# Fitting a minibinder to a Vibrio monooxygenase

A phenylalanine on a helix, with a valine one turn away and a β-strand nearby, marks this site on the antibiotic biosynthesis monooxygenase from Vibrio. The starting 86-residue minibinder lays its second helix against the target's helices and pairs its fourth strand with the target's strand.

Target: MSNVYLLAEIEAKPGLSESLYTLLTTLVTESRKEEGCITYELLQDIEKEELFIMREEWKSEQALTEHQQTPHFQYFVTTAQELNLLDKLDVKSFKIVA

Starting binder: GAEERLRELLRRMPNPRLKRALEFYLRFAMLLLRGRGNEEDYELYVYYDEDDDGTVSLYLVIVDRDKGRRIYVVIDENGRFRIRFQ

Modelled complex:
Amino acid sequence: MSNVYLLAEIEAKPGLSESLYTLLTTLVTESRKEEGCITYELLQDIEKEELFIMREEWKSEQALTEHQQTPHFQYFVTTAQELNLLDKLDVKSFKIVA
Amino acid sequence: GAEERLRELLRRMPNPRLKRALEFYLRFAMLLLRGRGNEEDYELYVYYDEDDDGTVSLYLVIVDRDKGRRIYVVIDENGRFRIRFQ
């Protein structure tokens, strides 16, 4: 098993950055409680308030799979869709090389 | 429904790198297919595309006619997962 590193770029639709921020901070708080979560850190672009980066590290692929099944992950996805908050979401996996 | 089609797509995926990527993000994709707590009749369009460098991508276009919205989900051989909401 190896750690999983993710960067998720999450962009709010115009005018919805504060709503997205509120929802994302709840997601951060709950995700950090998961046993398989090593890092869950929310960044916001200093120039473009709609643009956020979630920096994530998980103990394994299984831990990430379990994260995607949690009530707080499901709440984030369903609420963001219901309120039409997101313009885009891009996720890429990485490994630490140095 | 659309969820069943997505599971069948995974089961029958011939490209092993795309299969691994789709499997990795399957539950996220399933959540994107769900409506407000109940299964809804979403239209799902599936196609593949190859870019100039030969990277193959799987495109899932999820059309919610009730809300007049479209979700474009793109998963590529390199494990990138991208979503555009319209």
């Amino acid at each position: 098993m190896s750690n999983v590193y993710l960067l998720a770029e999450i962009e709010a639709k115009p005018g919805l950055s504060e709503s997205l921020y509120t929802l994302l901070t709840t997601l951060v708080t709950e995700s950090r409680k998961e046993e398989g979560c090593i890092t869950y850190e929310l960044l916001q672009d200093i120039e473009k308030e709609e643009l956020f980066i979630m920096r994530e590290e998980w103990k394994s692929e299984q831990a990430l799979t379990e994260h995607q099944q949690t009530p707080h992950f499901q709440y984030f996805v369903t609420t963001a869709q219901e309120l039409n908050l997101l313009d885009k979401l891009d996720v890429k996996s990485f490994k630490i090389v140095a | 429904g659309a969820e069943e089609r997505l599971r069948e797509l995974l089961r029958r995926m011939p490209n092993p790198r795309l299969k691994r990527a789709l499997e990795f993000y399957l539950r996220f994709a399933m959540l994107l297919l769900r409506g407000r707590g109940n299964e809804e009749d979403y239209e799902l369009y599936v196609y593949y595309d190859e870019d100039d460098d030969g990277t193959v991508s799987l495109y899932l276009v999820i059309v919610d006619r009730d809300k007049g919205r479209r979700i474009y989900v793109v998963i590529d051989e390199n494990g990138r997962f991208r979503i555009r909401f319209q």

All structures and effects on binding described here are computed, not measured in a laboratory. Replacements are always in the binder, and each mutant is compared with the parent, the best design so far.

## The strand pairing and the helix beside it

What happens with Y25W, R36E, R80W and R84V? Y25 rests on target V91, R80 grazes target V91 and K92, and R36 and R84 form salt bridges with target E82 and D90.

Result: The mutant scores below the parent. W80 gains contacts with target D90 and K92, but W25 and E36 find no steady partner. Losing both salt bridges probably outweighs the gain.

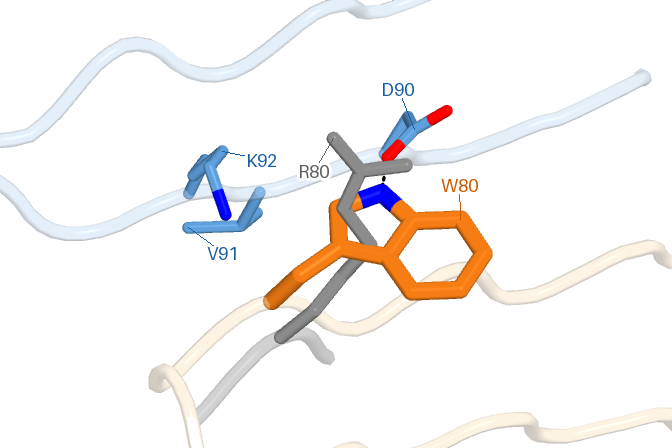
R80W near target D90, V91 and K92, with the old side chain gray, the new one orange and target residues blue. Each close-up shows one of several predicted models, with close polar atoms joined by dashes; the discussion ignores those that don't recur across predictions.

How do F24R and R80H fare? F24 lies against target E61 and L64, while R80 only brushes the target's strand.

Result: The pair is predicted to improve binding greatly, and this mutant becomes the parent. R24 keeps the contact with target L64, forms a salt bridge with E61 and hydrogen-bonds to Q68 and S93. H80 settles against target K92. Arginine plausibly suits this polar patch, its stem covering the leucine and its tip meeting the acid, though neither replacement is tested alone.

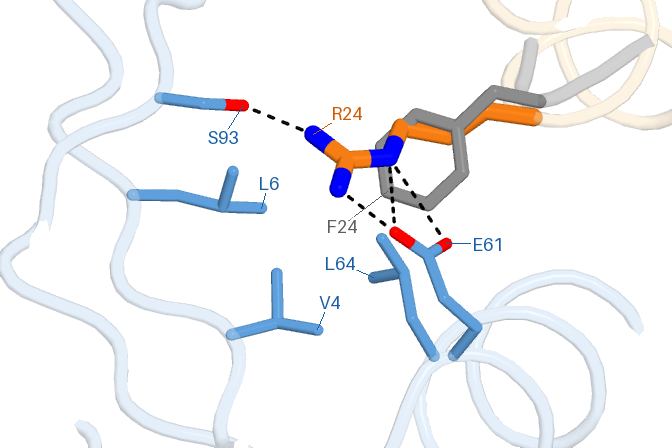
F24R among target E61, L64 and S93.

## The patch around target F73 and V77

What follows from L31R and I83V? L31 touches target F73, Q74 and V77, and I83 meets target L89 through both backbone and side chain.

Result: The mutant scores far below the parent. R31 hydrogen-bonds to target Q74 but leaves F73 and V77, while V83 keeps only its backbone pairing. One polar bond seems poor payment for the lost hydrophobic packing.

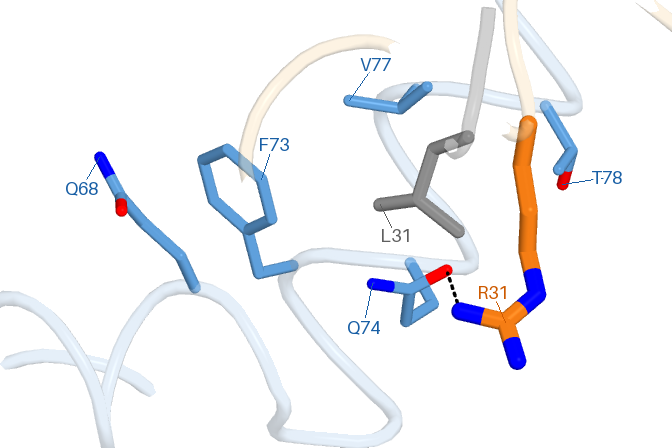
L31R beside target F73, Q74 and V77.

What do F28L, Y42V, K67R and F81L do? F28 contacts target F73, V77 and L89, and F81 pairs with and covers target V91. Y42 and K67 sit in loops without steady target contacts.

Result: The set is expected to enhance affinity and joins the parent. L28 still reaches target F73 and V77, L81 preserves the V91 contacts, and the loop residues stay clear. Binder R27 trades target Q69 for a hydrogen bond to Q74. Smaller hydrophobic side chains may let the helix seat better, but no single replacement can be credited.

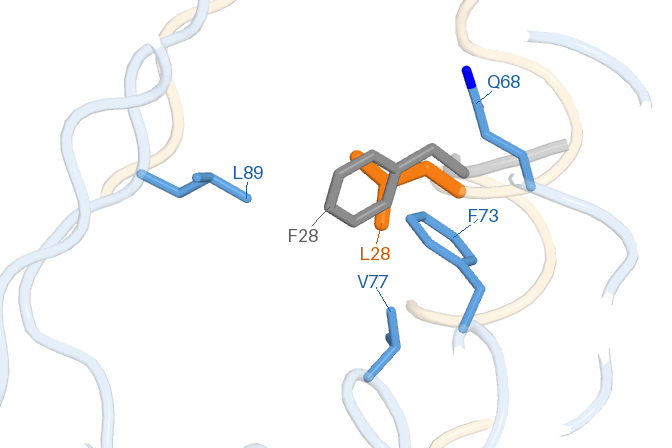
F28L facing target F73, V77 and L89.

## The rim near target Q81 and the strand's end

What about L32Y, G35W, G79Y and R82M? L32 touches target Q81 and makes a backbone hydrogen bond to it. G35 skims target Q81, G79 skims V91 and S93, and R82 leans on D90.

Result: Binding is predicted to be impaired. Y32 and W35 spread over target V77, Q81 and E82, but the hydrogen bonds from binder positions 32 and 27 vanish, as does binder Y25's contact with target V91. The added bulk may displace the helix.

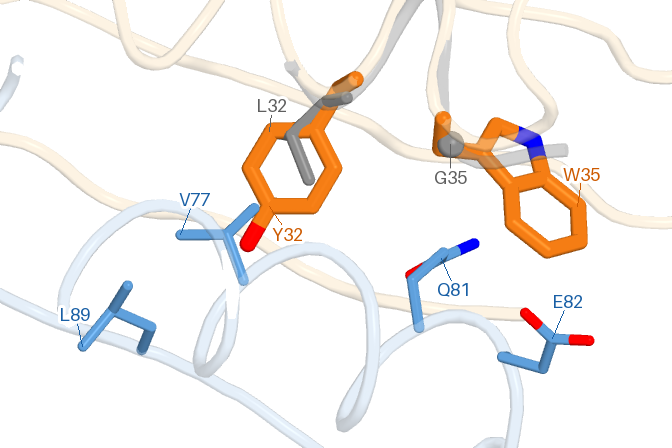
L32Y and G35W near target V77, Q81 and E82.

Where do Y25M, L28K, R84Y and F85L lead? Y25 touches target V91, L28 touches F73 and V77, and R84 bridges to D90. F85 lies across target L86, D87 and K88, its backbone bonded to K13 and D87.

Result: The combination is predicted to be severely damaging, and the model cannot place the binder reliably. A charge facing the hydrophobic patch and the loss of the F85 ring are both plausible causes.

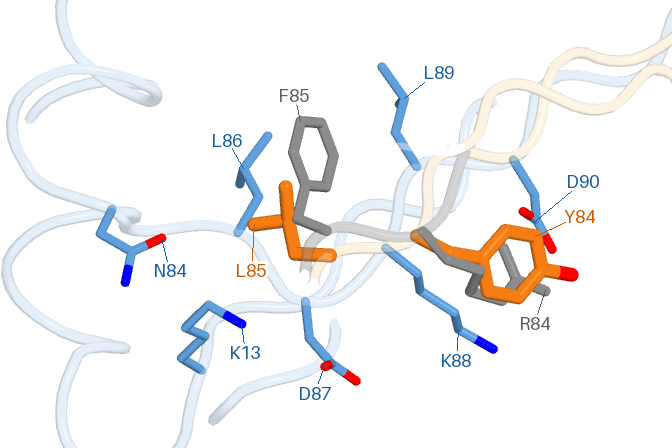
R84Y and F85L, overlaid on the parent's pose, near target L86, D87, K88 and D90.

What comes of L31K, R36K, R69F and G79L? L31 covers the target's F73 patch, and R69 hydrogen-bonds to the backbone of target Q81 and touches N84. R36 and G79 make only glancing contacts.

Result: Affinity is expected to fall sharply, and no dependable complex emerges. Lysine probably suits the patch poorly, and phenylalanine cannot donate R69's hydrogen bond.

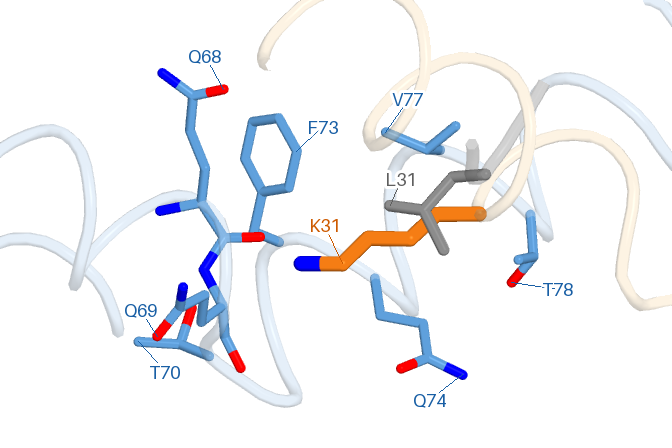
L31K, overlaid on the parent's pose, near target F73, Q74 and V77.

## The charged contacts

How does the binder respond to R24M, V42I, H80R and R84E? R24 and R84 bridge to target E61 and D90, H80 touches target K92, and V42 has no steady partner.

Result: The changes are predicted to be deleterious. M24 retains target L64 and Q68 but loses E61 and S93, and E84 loses D90. R80 takes over a salt bridge to target D90, though close to the like charge of K92, which apparently does not compensate.

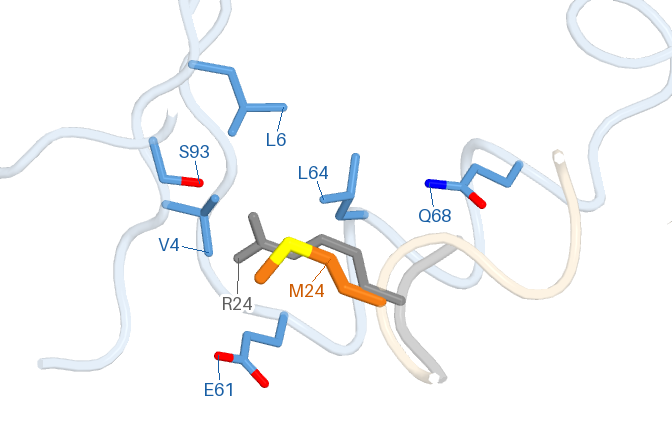
R24M near target E61, L64, Q68 and S93.

## The middle of the binder's helix

What does L31R do alongside R82S? L31 sits on target F73, Q74 and V77, and R82 on target D90.

Result: This mutant scores below the parent. R31 and S82 hydrogen-bond to target Q74 and D90 respectively, but binder R27 loses its bond to Q74. R31 touches target V77 yet leaves F73, a likely cost.

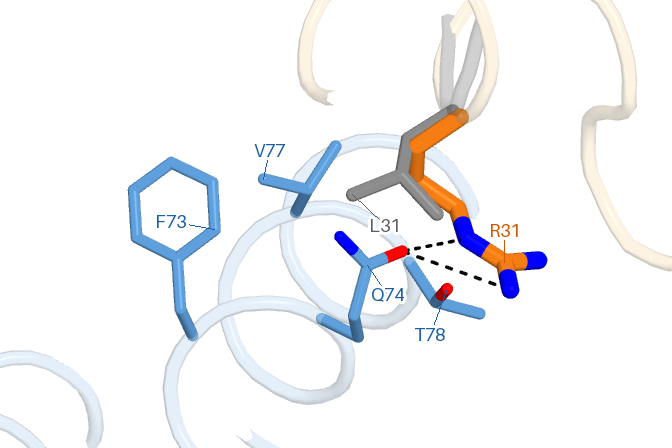
L31R near target F73, Q74 and V77.

How do L31R and I83V behave in the current parent? L31 still covers the target's F73 patch, and I83 still meets target L89.

Result: The pair is predicted to impair binding heavily, this time with no trustworthy placement. Both mutants with V83 lose more than the one with S82, hinting that isoleucine's extra carbon matters.

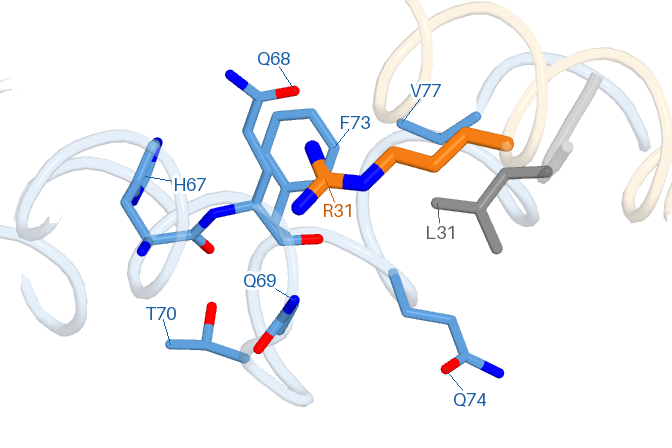
L31R, overlaid on the parent's pose, beside target F73, Q74 and V77.

What is the effect of L31A, E40P, D41G and I71L? L31 spans target F73, Q74 and V77, I71 grazes target Q81, and loop residues E40 and D41 have no lasting contacts.

Result: They are expected to reduce affinity. A31 reaches only target V77, and binder R27 loses its bond to Q74. Alanine is nonpolar but seemingly too short.

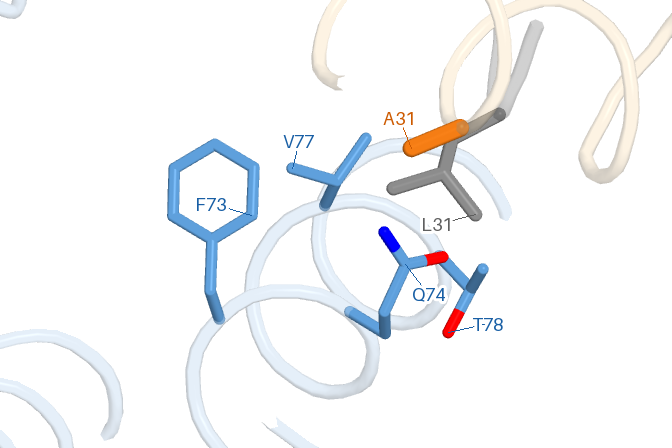
L31A opposite target F73, Q74 and V77.

And L31A with R36M, Y45R and R84E? L31 covers the same patch, R36 brushes target E82, Y45 has no steady partner, and R84 bridges to target D90.

Result: The prediction is again deleterious. A31 holds only target V77, E84 loses the salt bridge, and binder L32 slips from target Q81 to V77. Both helix and strand appear to lose grip.

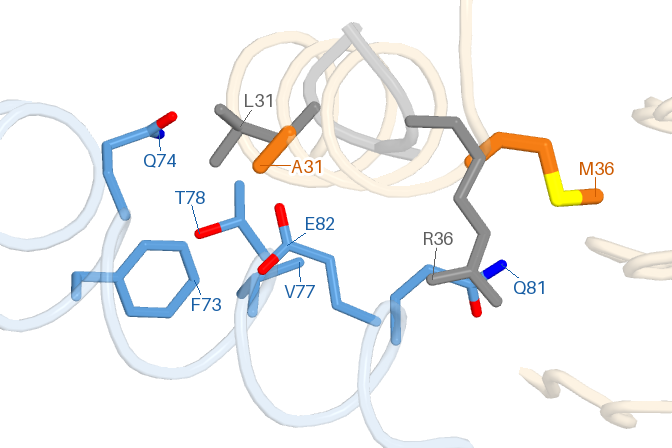
L31A and R36M near target F73, V77, Q81 and E82.

What if R24M, L31A, R36I and H80R come together? R24 bridges to target E61, L31 covers F73, R36 grazes E82 and H80 touches K92.

Result: The mutant scores far below the parent. I36 gains a backbone hydrogen bond to target Q81, but M24 and R80 make only faint contacts, A31 leaves target F73, and binder L28 leaves V77. Weakening two helix anchors together probably loosens the whole face.

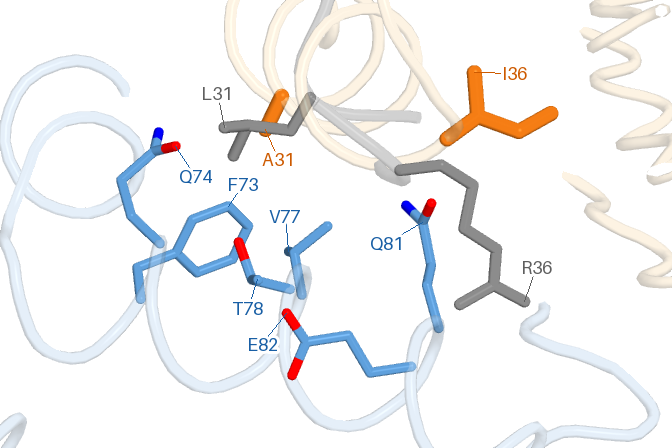
L31A and R36I near target F73, V77 and Q81.

## Along the strand and helix

How do R24T, L28V, L81N and F85M turn out? R24 engages target E61, L28 meets F73 and V77, L81 covers V91, and F85 lies over L86, D87 and K88.

Result: They are predicted to be very damaging, leaving the binder's position uncertain. Threonine and valine are shorter and less helix-friendly, and asparagine is a poor match for target V91, so several causes are possible.

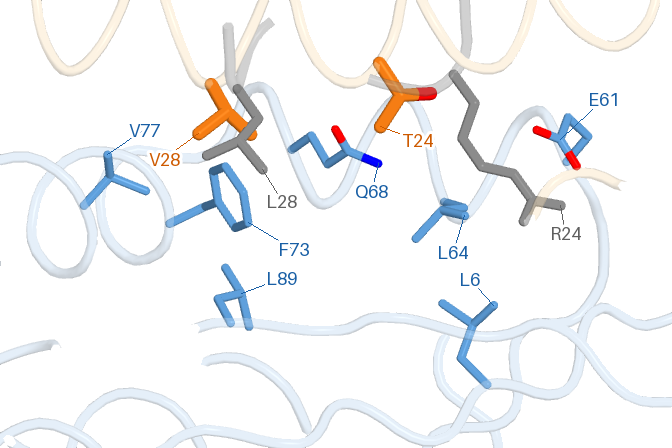
R24T and L28V, overlaid on the parent's pose, near target E61, F73 and V77.

What changes with L81M and F85Q? L81 pairs with target V91, while F85 covers target L86, D87 and K88 and bonds to K13 and D87.

Result: A large loss of affinity is expected. M81 keeps the contacts with target V91, whereas Q85 exchanges all of F85's for a hydrogen bond to target N84. That points to position 85 as the likelier cause.

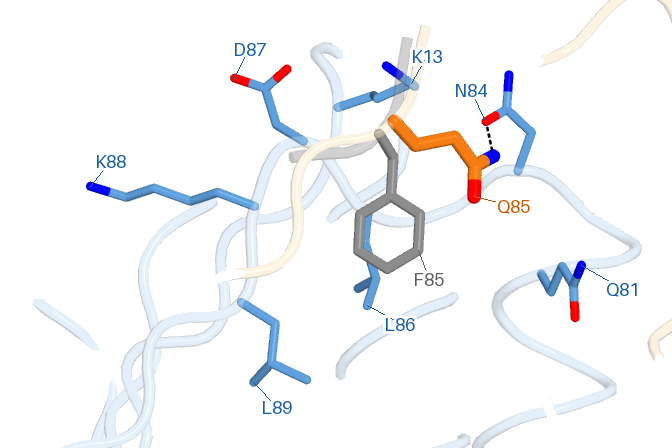
F85Q near target K13, N84, L86, D87 and K88.

What happens with R27P and G35V? R27 touches target Q68 and hydrogen-bonds to Q74, and G35 skims target Q81.

Result: The pair is predicted to be neutral, and the parent stays. P27 contacts target Q68 and Q69, and V35 finds no steady partner. Hydrogen bonds to target Q74 and Q81 disappear, while binder L28 gains one to Q68. The contacts do not explain why a helix-disrupting proline is tolerated.

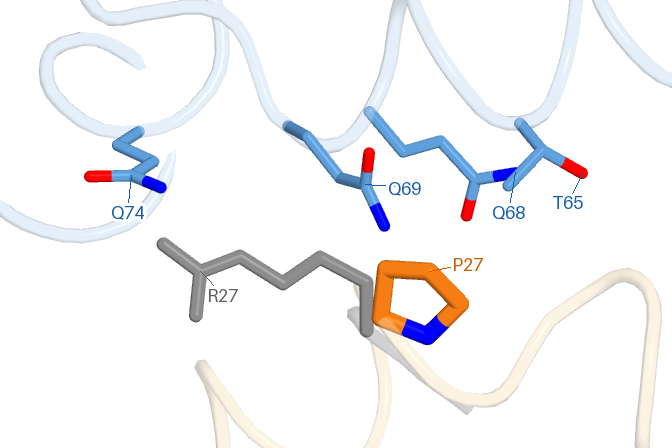
R27P near target Q68, Q69 and Q74.

## What this target asks of a binder

The best design carries F24R, F28L, Y42V, K67R, R80H and F81L. It scores far above the start, with a confidently modelled interface.

Best binder: GAEERLRELLRRMPNPRLKRALERYLRLAMLLLRGRGNEEDVELYVYYDEDDDGTVSLYLVIVDRDRGRRIYVVIDENGHLRIRFQ

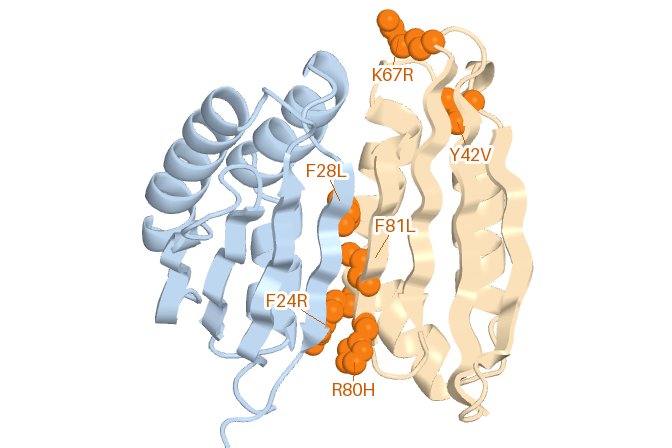
The whole final complex, with the target pale blue, the binder pale orange and side chains that differ from the start as orange spheres.

On the binder's helix, the predictions favor arginine at 24 for target E61 and S93, and leucines at 28 and 31 for target F73 and V77. Binder L32 and R69 hold the rim at target Q81, and Y25 rests on V91.

On the strand, they favor backbone pairing supported by hydrophobic side chains: binder L81 on target V91, I83 on L89, and aromatic F85 over L86, D87 and K88. Binder H80 fits beside target K92, and R84 supplies a charge partner for D90.

Since replacements always come in groups, individual preferences remain inferences. The predictions argue against charged or very short side chains at binder 28 and 31, added bulk at 32 and 35 together, shortening I83, and giving up R24, R84 or F85. New hydrogen bonds do not appear to repay lost hydrophobic packing.